Side-chain replacements in a minibinder against a YwqK family antitoxin

The target was a YwqK family antitoxin from a toxin-antitoxin system of Flavobacteriales, or possibly one domain of it.

Target sequence: MSYSYHSYHKVITAFIFLAWGVFHFVIKEDNKFEYNNGQKKRSGSVKENKNNGIWTWYYDNGVKNMEGNFINGKREGKWITWDTVGNKIIECEYINDQLNGEYILWNSNKEITQKMIYKNDYPI

Starting binder sequence: MIIEILIFIARFLLKILKILRDLVDNSGSSGSGDIASQELDELIFQLDFFIPQLFFEKAKEEEKKKKQ

The site combined aromatic and aliphatic residues on the target's strands, including W57, M66, W79 and Y103, with charged loop residues such as K74, R75, D97 and D121. The 68-residue binder met it with two helices, the first making mainly polar contacts and the second supplying most of the packing. All structures and binding outcomes here came from a predictive model, and none was measured experimentally. Replacements are always in the binder.

1. The first mutant, F to L at position 8 with D to E at position 48, was disfavored by the calculation. Binder F8 had no stable contact, whereas D48 had formed a salt bridge with target R75 and hydrogen bonds with Y94 and Y103. The mutant could not be placed reliably. Glutamate keeps the charge but reaches farther, which may have spoiled that network.

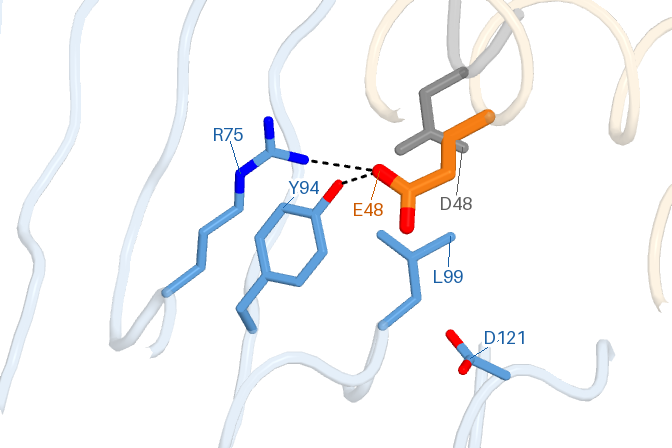
D to E at position 48 near target R75, Y94 and D121, with the old side chain gray, the new one orange and target residues blue. The close-ups each come from a single predicted structure, whose polar contacts are dashed; the description keeps to bonds found in a majority of the models.

2. D to Q at position 22 and D to T at position 25 were predicted to diminish binding sharply. In the first helix, binder D22 had paired with target K74, and D25 had made a backbone hydrogen bond with target N49. No dependable pose emerged. Neutral glutamine cannot form a salt bridge, a plausible cause, though both acids were removed together.

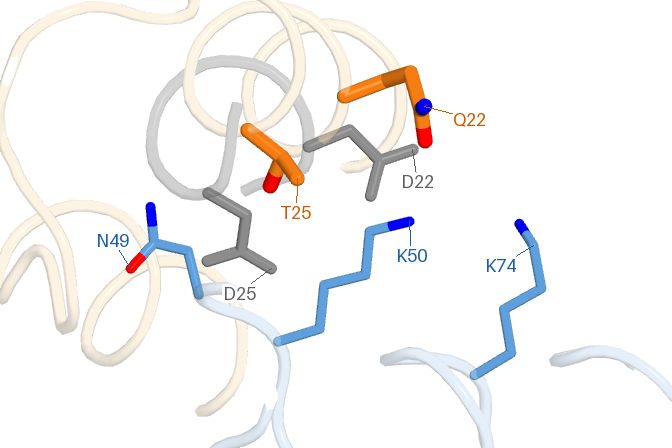
D to Q at position 22 and D to T at position 25, with target N49, K50 and K74.

3. With F to Y at position 8 and I to E at position 9, predicted binding was about the same. Neither original residue had held a contact. The pose shifted, binder Y8 stayed free, and E9 only grazed target H9, K10 and T13, suggesting that both positions were peripheral.

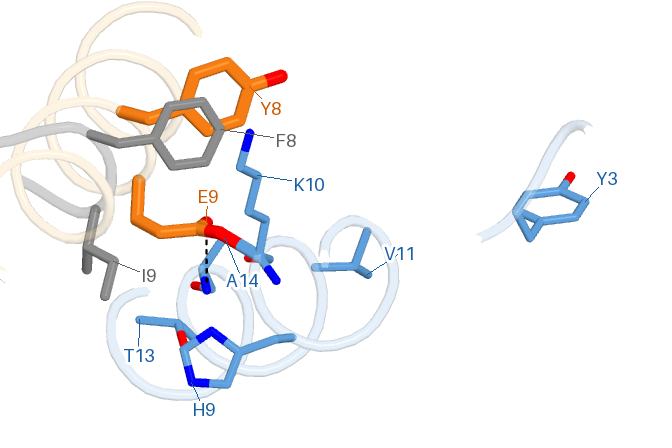
F to Y at position 8 and I to E at position 9, with target H9, K10 and T13.

4. The calculation strongly disfavored F to L at position 8 combined with K to D at position 18. Binder K18, although near target R75, had formed a salt bridge with target D121 and a hydrogen bond to the D97 backbone. The mutant's placement was uncertain. Aspartate would face two acids and could not donate that bond, making it the likelier culprit.

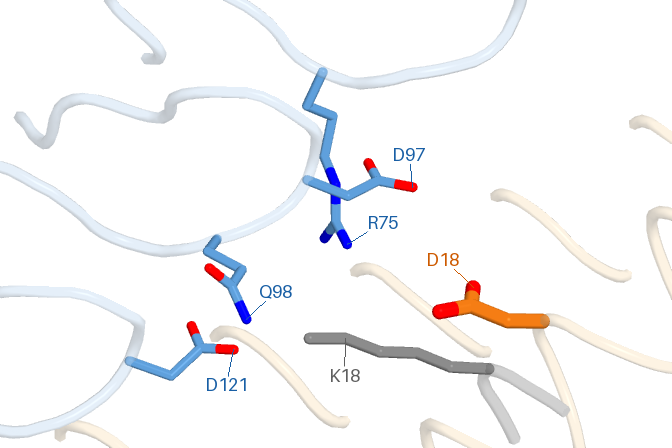
K to D at position 18, with target R75, D97 and D121.

5. L to H at position 14 and E to Y at position 42 left predicted binding essentially unchanged. Binder residue 14 brushed target D121 before and after, while residue 42 exchanged a faint contact with target W57 for one with N65. Binder Q38 gained a hydrogen bond to target N51, without evident benefit.

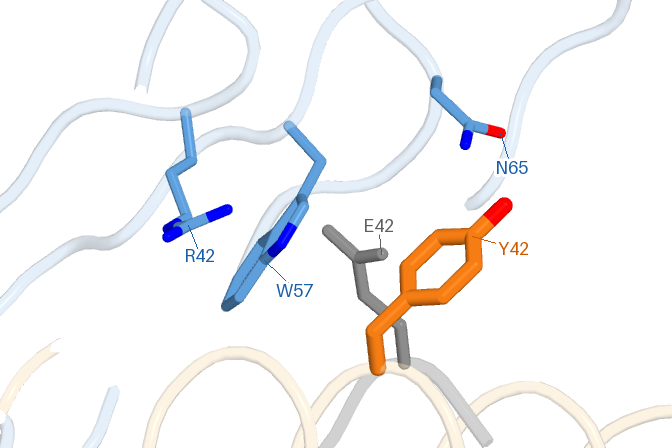
E to Y at position 42, with target R42, W57 and N65.

6. The calculation was indifferent to F to Y at position 8 plus F to H at position 49. The pose moved, and binder Y8 again made no lasting contact. In the second helix, H49 lay against target I90 as F49 had, so a smaller, more polar ring appeared sufficient there.

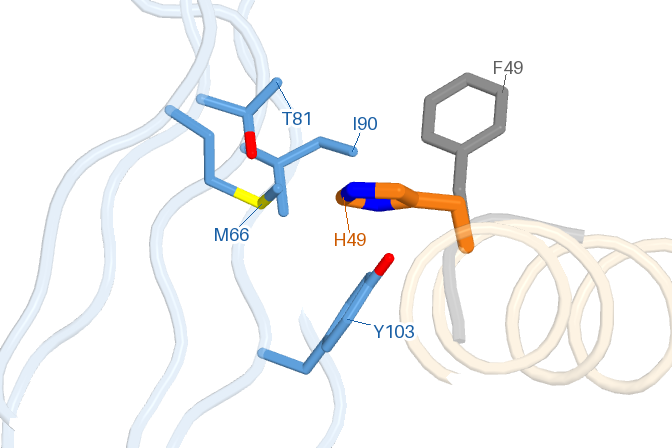
F to H at position 49, with target M66, I90 and Y103.

7. A mutant with D to Y at position 22 and E to Y at position 42 was heavily disfavored by the calculation. It had no reliable pose. Because binder Y42 had been tolerated in mutant 5, suspicion fell on position 22, which again lost the charge that paired with target K74.

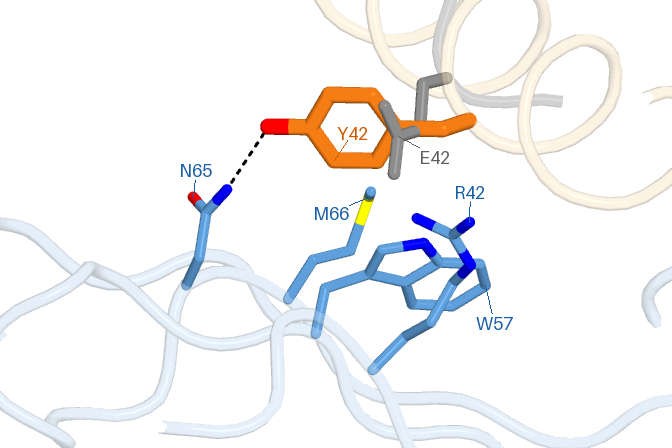
E to Y at position 42, with target R42, W57 and N65.

8. E to Q at position 4 and F to R at position 55 were predicted to diminish binding. Binder residue 4 had no steady partner in either form. F55 had rested on target M116, Y122 and P123, but in the shifted pose R55 kept only P123, and binder P52 left target Y118. New packing by binder L40 and L43 on a target helix apparently did not compensate.

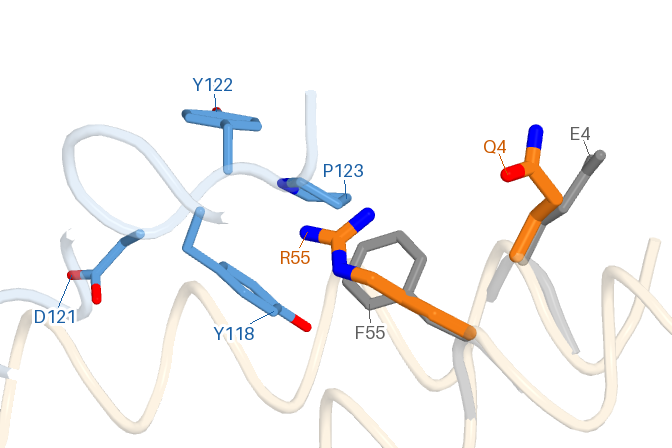
F to R at position 55 and E to Q at position 4, with the old binder laid onto the new pose near target Y118, Y122 and P123.

9. Predicted binding fell steeply with F to I at position 55 and F to R at position 56. These neighboring binder rings had covered a largely nonpolar patch, with F56 against target Y103, L105, Q114 and M116. The model could not settle on a pose. Losing both rings while introducing a charge probably suited that surface poorly.

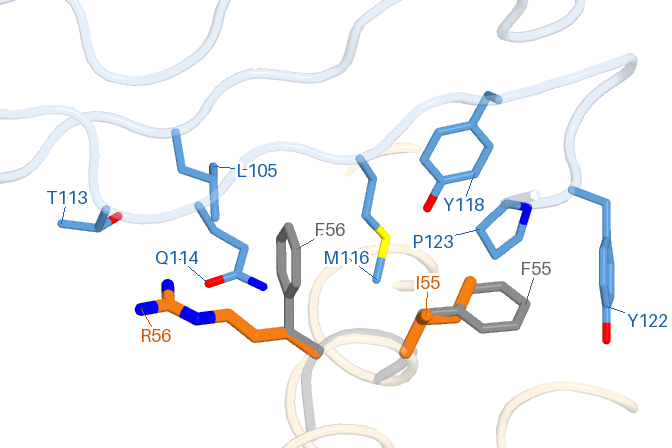
F to I at position 55 and F to R at position 56, laid onto the earlier pose near target L105, M116, Y122 and P123.

10. D to Q at position 34 with K to F at position 64 was favored by the calculation and became the current lead. Binder D34 had only skimmed target N49, whereas the longer Q34, whose amide can donate or accept, hydrogen-bonded to it. Residue 64 had no steady contact before or after. The new bond may have helped, but the pose also shifted and neither replacement was tested alone.

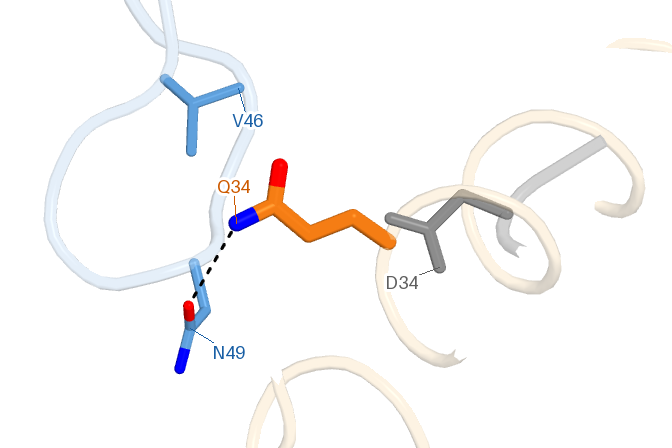
D to Q at position 34, with target V46 and N49.

11. I to E at position 35 and F to I at position 56 were predicted to boost binding, and both were carried forward into the current lead. Binder I35 had packed against target K32 and F33, while E35 kept F33. The smaller I56 retained target Q114 and M116 but lost Y103 and L105. These reduced contacts did not explain the gain.

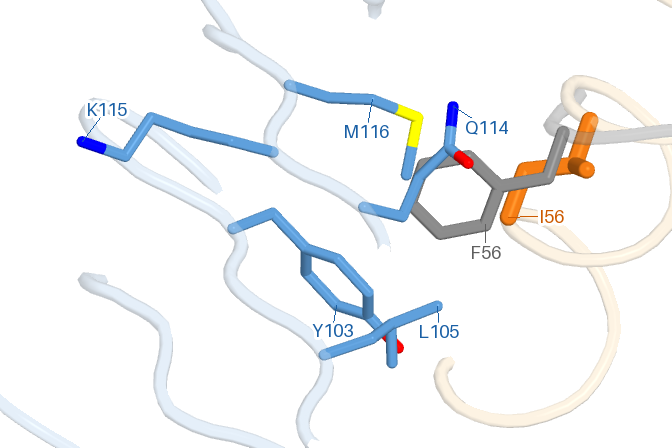
F to I at position 56, with target Y103, L105, Q114 and M116.

12. D to E at position 25 and A to R at position 59 made little difference to predicted binding. Binder E25 preserved the packing on target K50 and the backbone hydrogen bond with N49, while the previously free residue 59 just reached target M116 and P123. Binder Q34 gained packing on target N49, and binder N26 lost its hydrogen bond to K50. The current lead stayed.

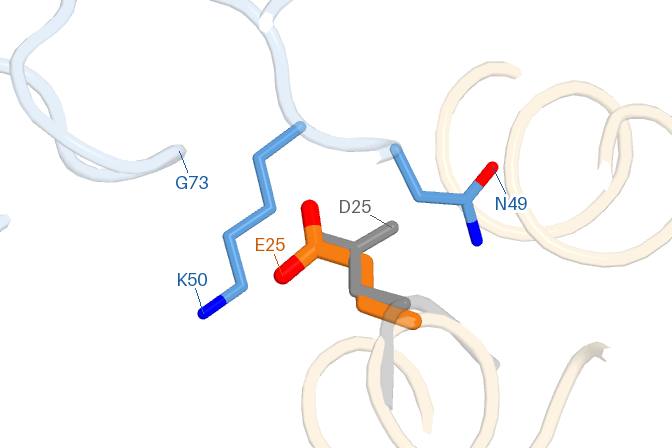
D to E at position 25, with target N49, K50 and G73.

13. E to D at position 42 together with D to G at position 48 was predicted to diminish binding greatly. Binder D42 kept the salt bridge that E42 now made with target R42 and added a hydrogen bond to W57. G48, however, lost the links to target R75 and Y94, and binder F45 slid off target W57 and W79 as the pose moved. Glycine, lacking a side chain and tending to loosen helices, seemed the more damaging change.

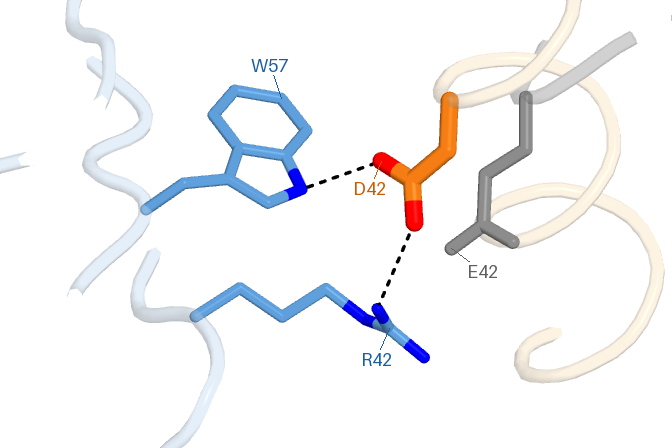
E to D at position 42, with target R42 and W57.

14. The calculation also strongly disfavored E to M at position 39 with D to I at position 48. Binder E39 had formed a salt bridge with target K32, and D48 one with target R75. Neither nonpolar substitute could do so, and no trustworthy pose was found. Mutants 1 and 13 pointed toward position 48, although position 39 may have contributed.

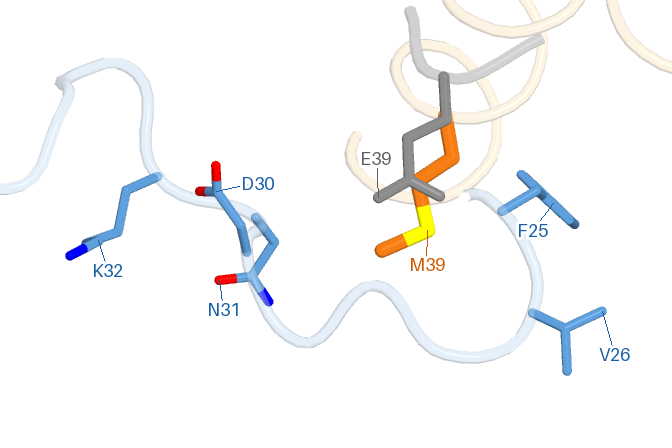
E to M at position 39, with target F25, N31 and K32.

15. Predicted binding held roughly level with R to L at position 11 and L to V at position 43. Binder L11 leaned on target Y122 as arginine had, and V43 kept target F25 while adding V22, so nonpolar contact seemed enough at both positions. Among other exchanges, binder L6 gained packing on target V11 and binder E39 lost its salt bridge with target K32, suggesting that this bridge was dispensable.

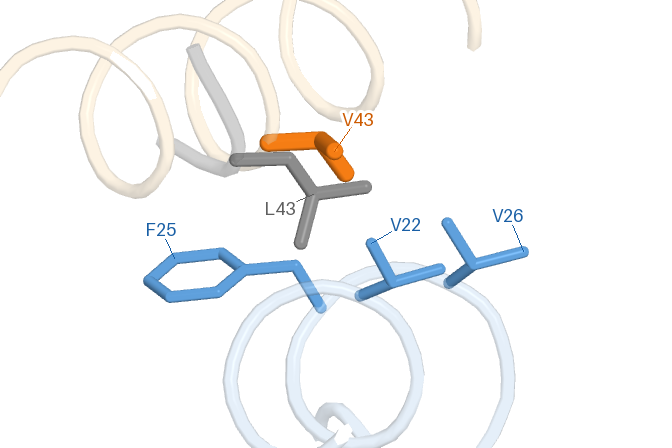
L to V at position 43, with target V22, F25 and V26.

16. K to H at position 18 and F to M at position 55 were predicted to diminish binding severely. Binder K18 had engaged target D97 and D121, and F55 had lain on target Y122 and P123. The mutant's pose was unresolved. Histidine is shorter than lysine and mostly neutral, while methionine lacks a flat ring, so either could have been responsible.

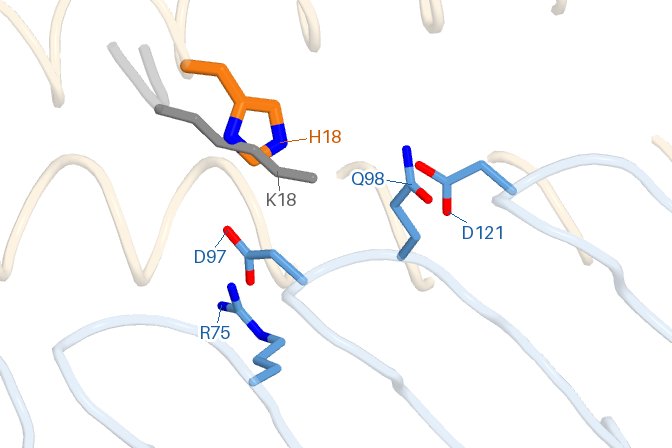
K to H at position 18, with target R75, D97 and D121.

17. The calculation favored A to L at position 36 with D to N at position 41, making this mutant the current lead. Binder residue 36 still had no steady contact, and N41 only brushed target N51 and F70, where D41 had hydrogen-bonded to N51. Binder S29 gained a backbone hydrogen bond with target N49, and binder R21 moved clear of the like-charged target K74, while binder Q38 lost its bond to target R42. Any benefit appeared indirect.

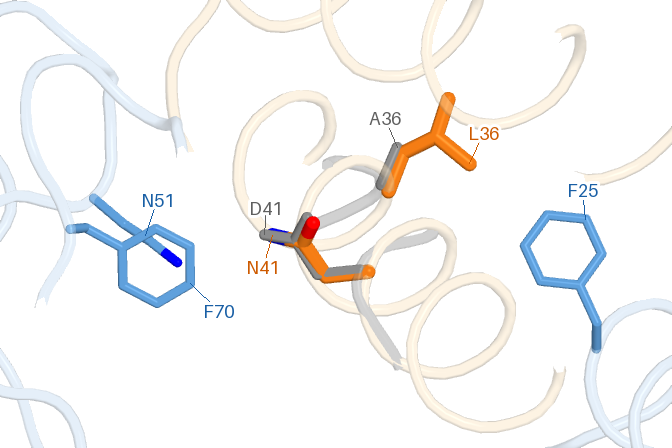
A to L at position 36 and D to N at position 41, with target F25, N51 and F70.

18. A large drop in predicted binding followed E to D at position 35 and F to E at position 45. Binder D35 lost the packing that E35 now had on target K32. F45 had nestled among target W57, M66, R75 and W79, but E45 merely grazed R75 and W79. A carboxylate was probably a poor occupant of this mostly nonpolar pocket, despite the nearby arginine.

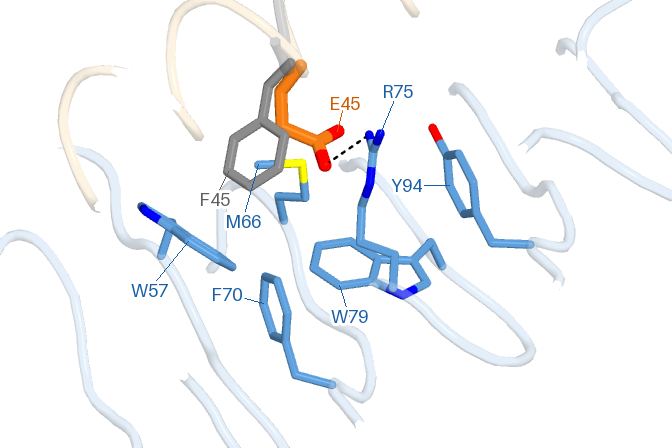
F to E at position 45, with target W57, M66, R75 and W79.

19. L to H at position 14 with F to Y at position 45 was disfavored by the calculation. Binder residue 14 stayed in light contact with target D121. Y45 kept target W57, M66 and R75 but lost W79, and binder D48 lost its hydrogen bond to target Y94. Since H14 had been tolerated in mutant 5, the added hydroxyl was the likelier disturbance.

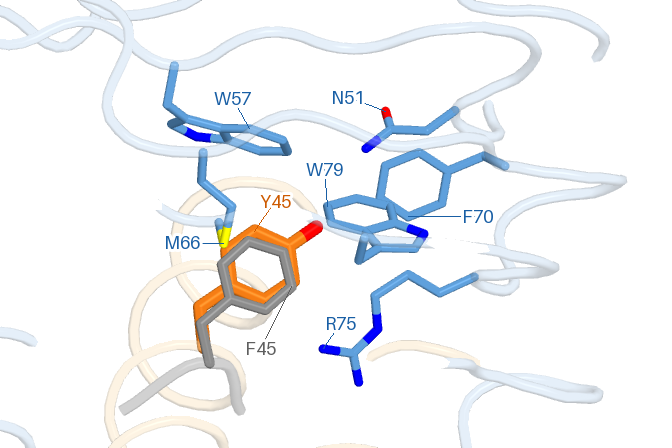
F to Y at position 45, with target W57, M66, R75 and W79.

Mutant 17 was the best design overall, with a confidently modelled interface and far better predicted binding than the start. Its accumulated replacements gave it Q34, E35, L36, N41, I56 and F64.

Final binder sequence: MIIEILIFIARFLLKILKILRDLVDNSGSSGSGQELSQELNELIFQLDFFIPQLFIEKAKEEEFKKKQ

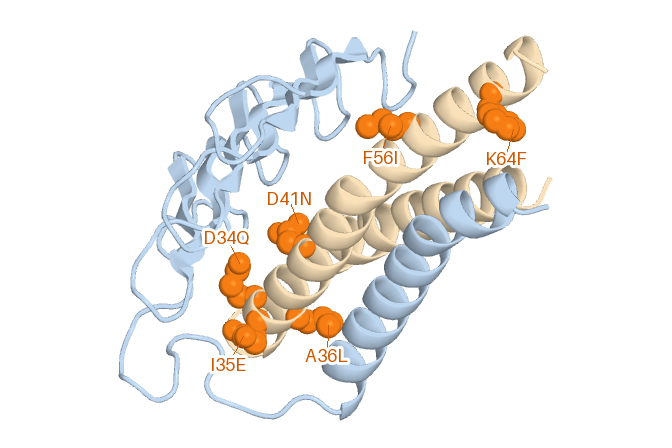
The final complex, with the target pale blue, the binder pale orange and side chains differing from the start as orange spheres.

The predictions favored an interface centered on binder F45, in the pocket of target W57, M66, R75 and W79, and binder D48, a short acid reaching target R75 and Y94. Along the first helix, they favored lysine at 18 for target D97 and D121 and aspartate at 22 for target K74. The second helix was best served by phenylalanine at 55 beside target P123 and a hydrophobic residue at 56, where isoleucine sufficed, against target L105, Q114 and M116. Glutamine at 34 suited the target's N49 and N51 loop, while binder positions 11, 43 and 49 tolerated alternatives that preserved packing.

Because replacements came in pairs, the cautions were inferences. The calculation argued against removing the charge at 18 or 22, lengthening or removing the acid at 48, adding a charge or hydroxyl at 45, giving up the ring at 55, and placing arginine at 56.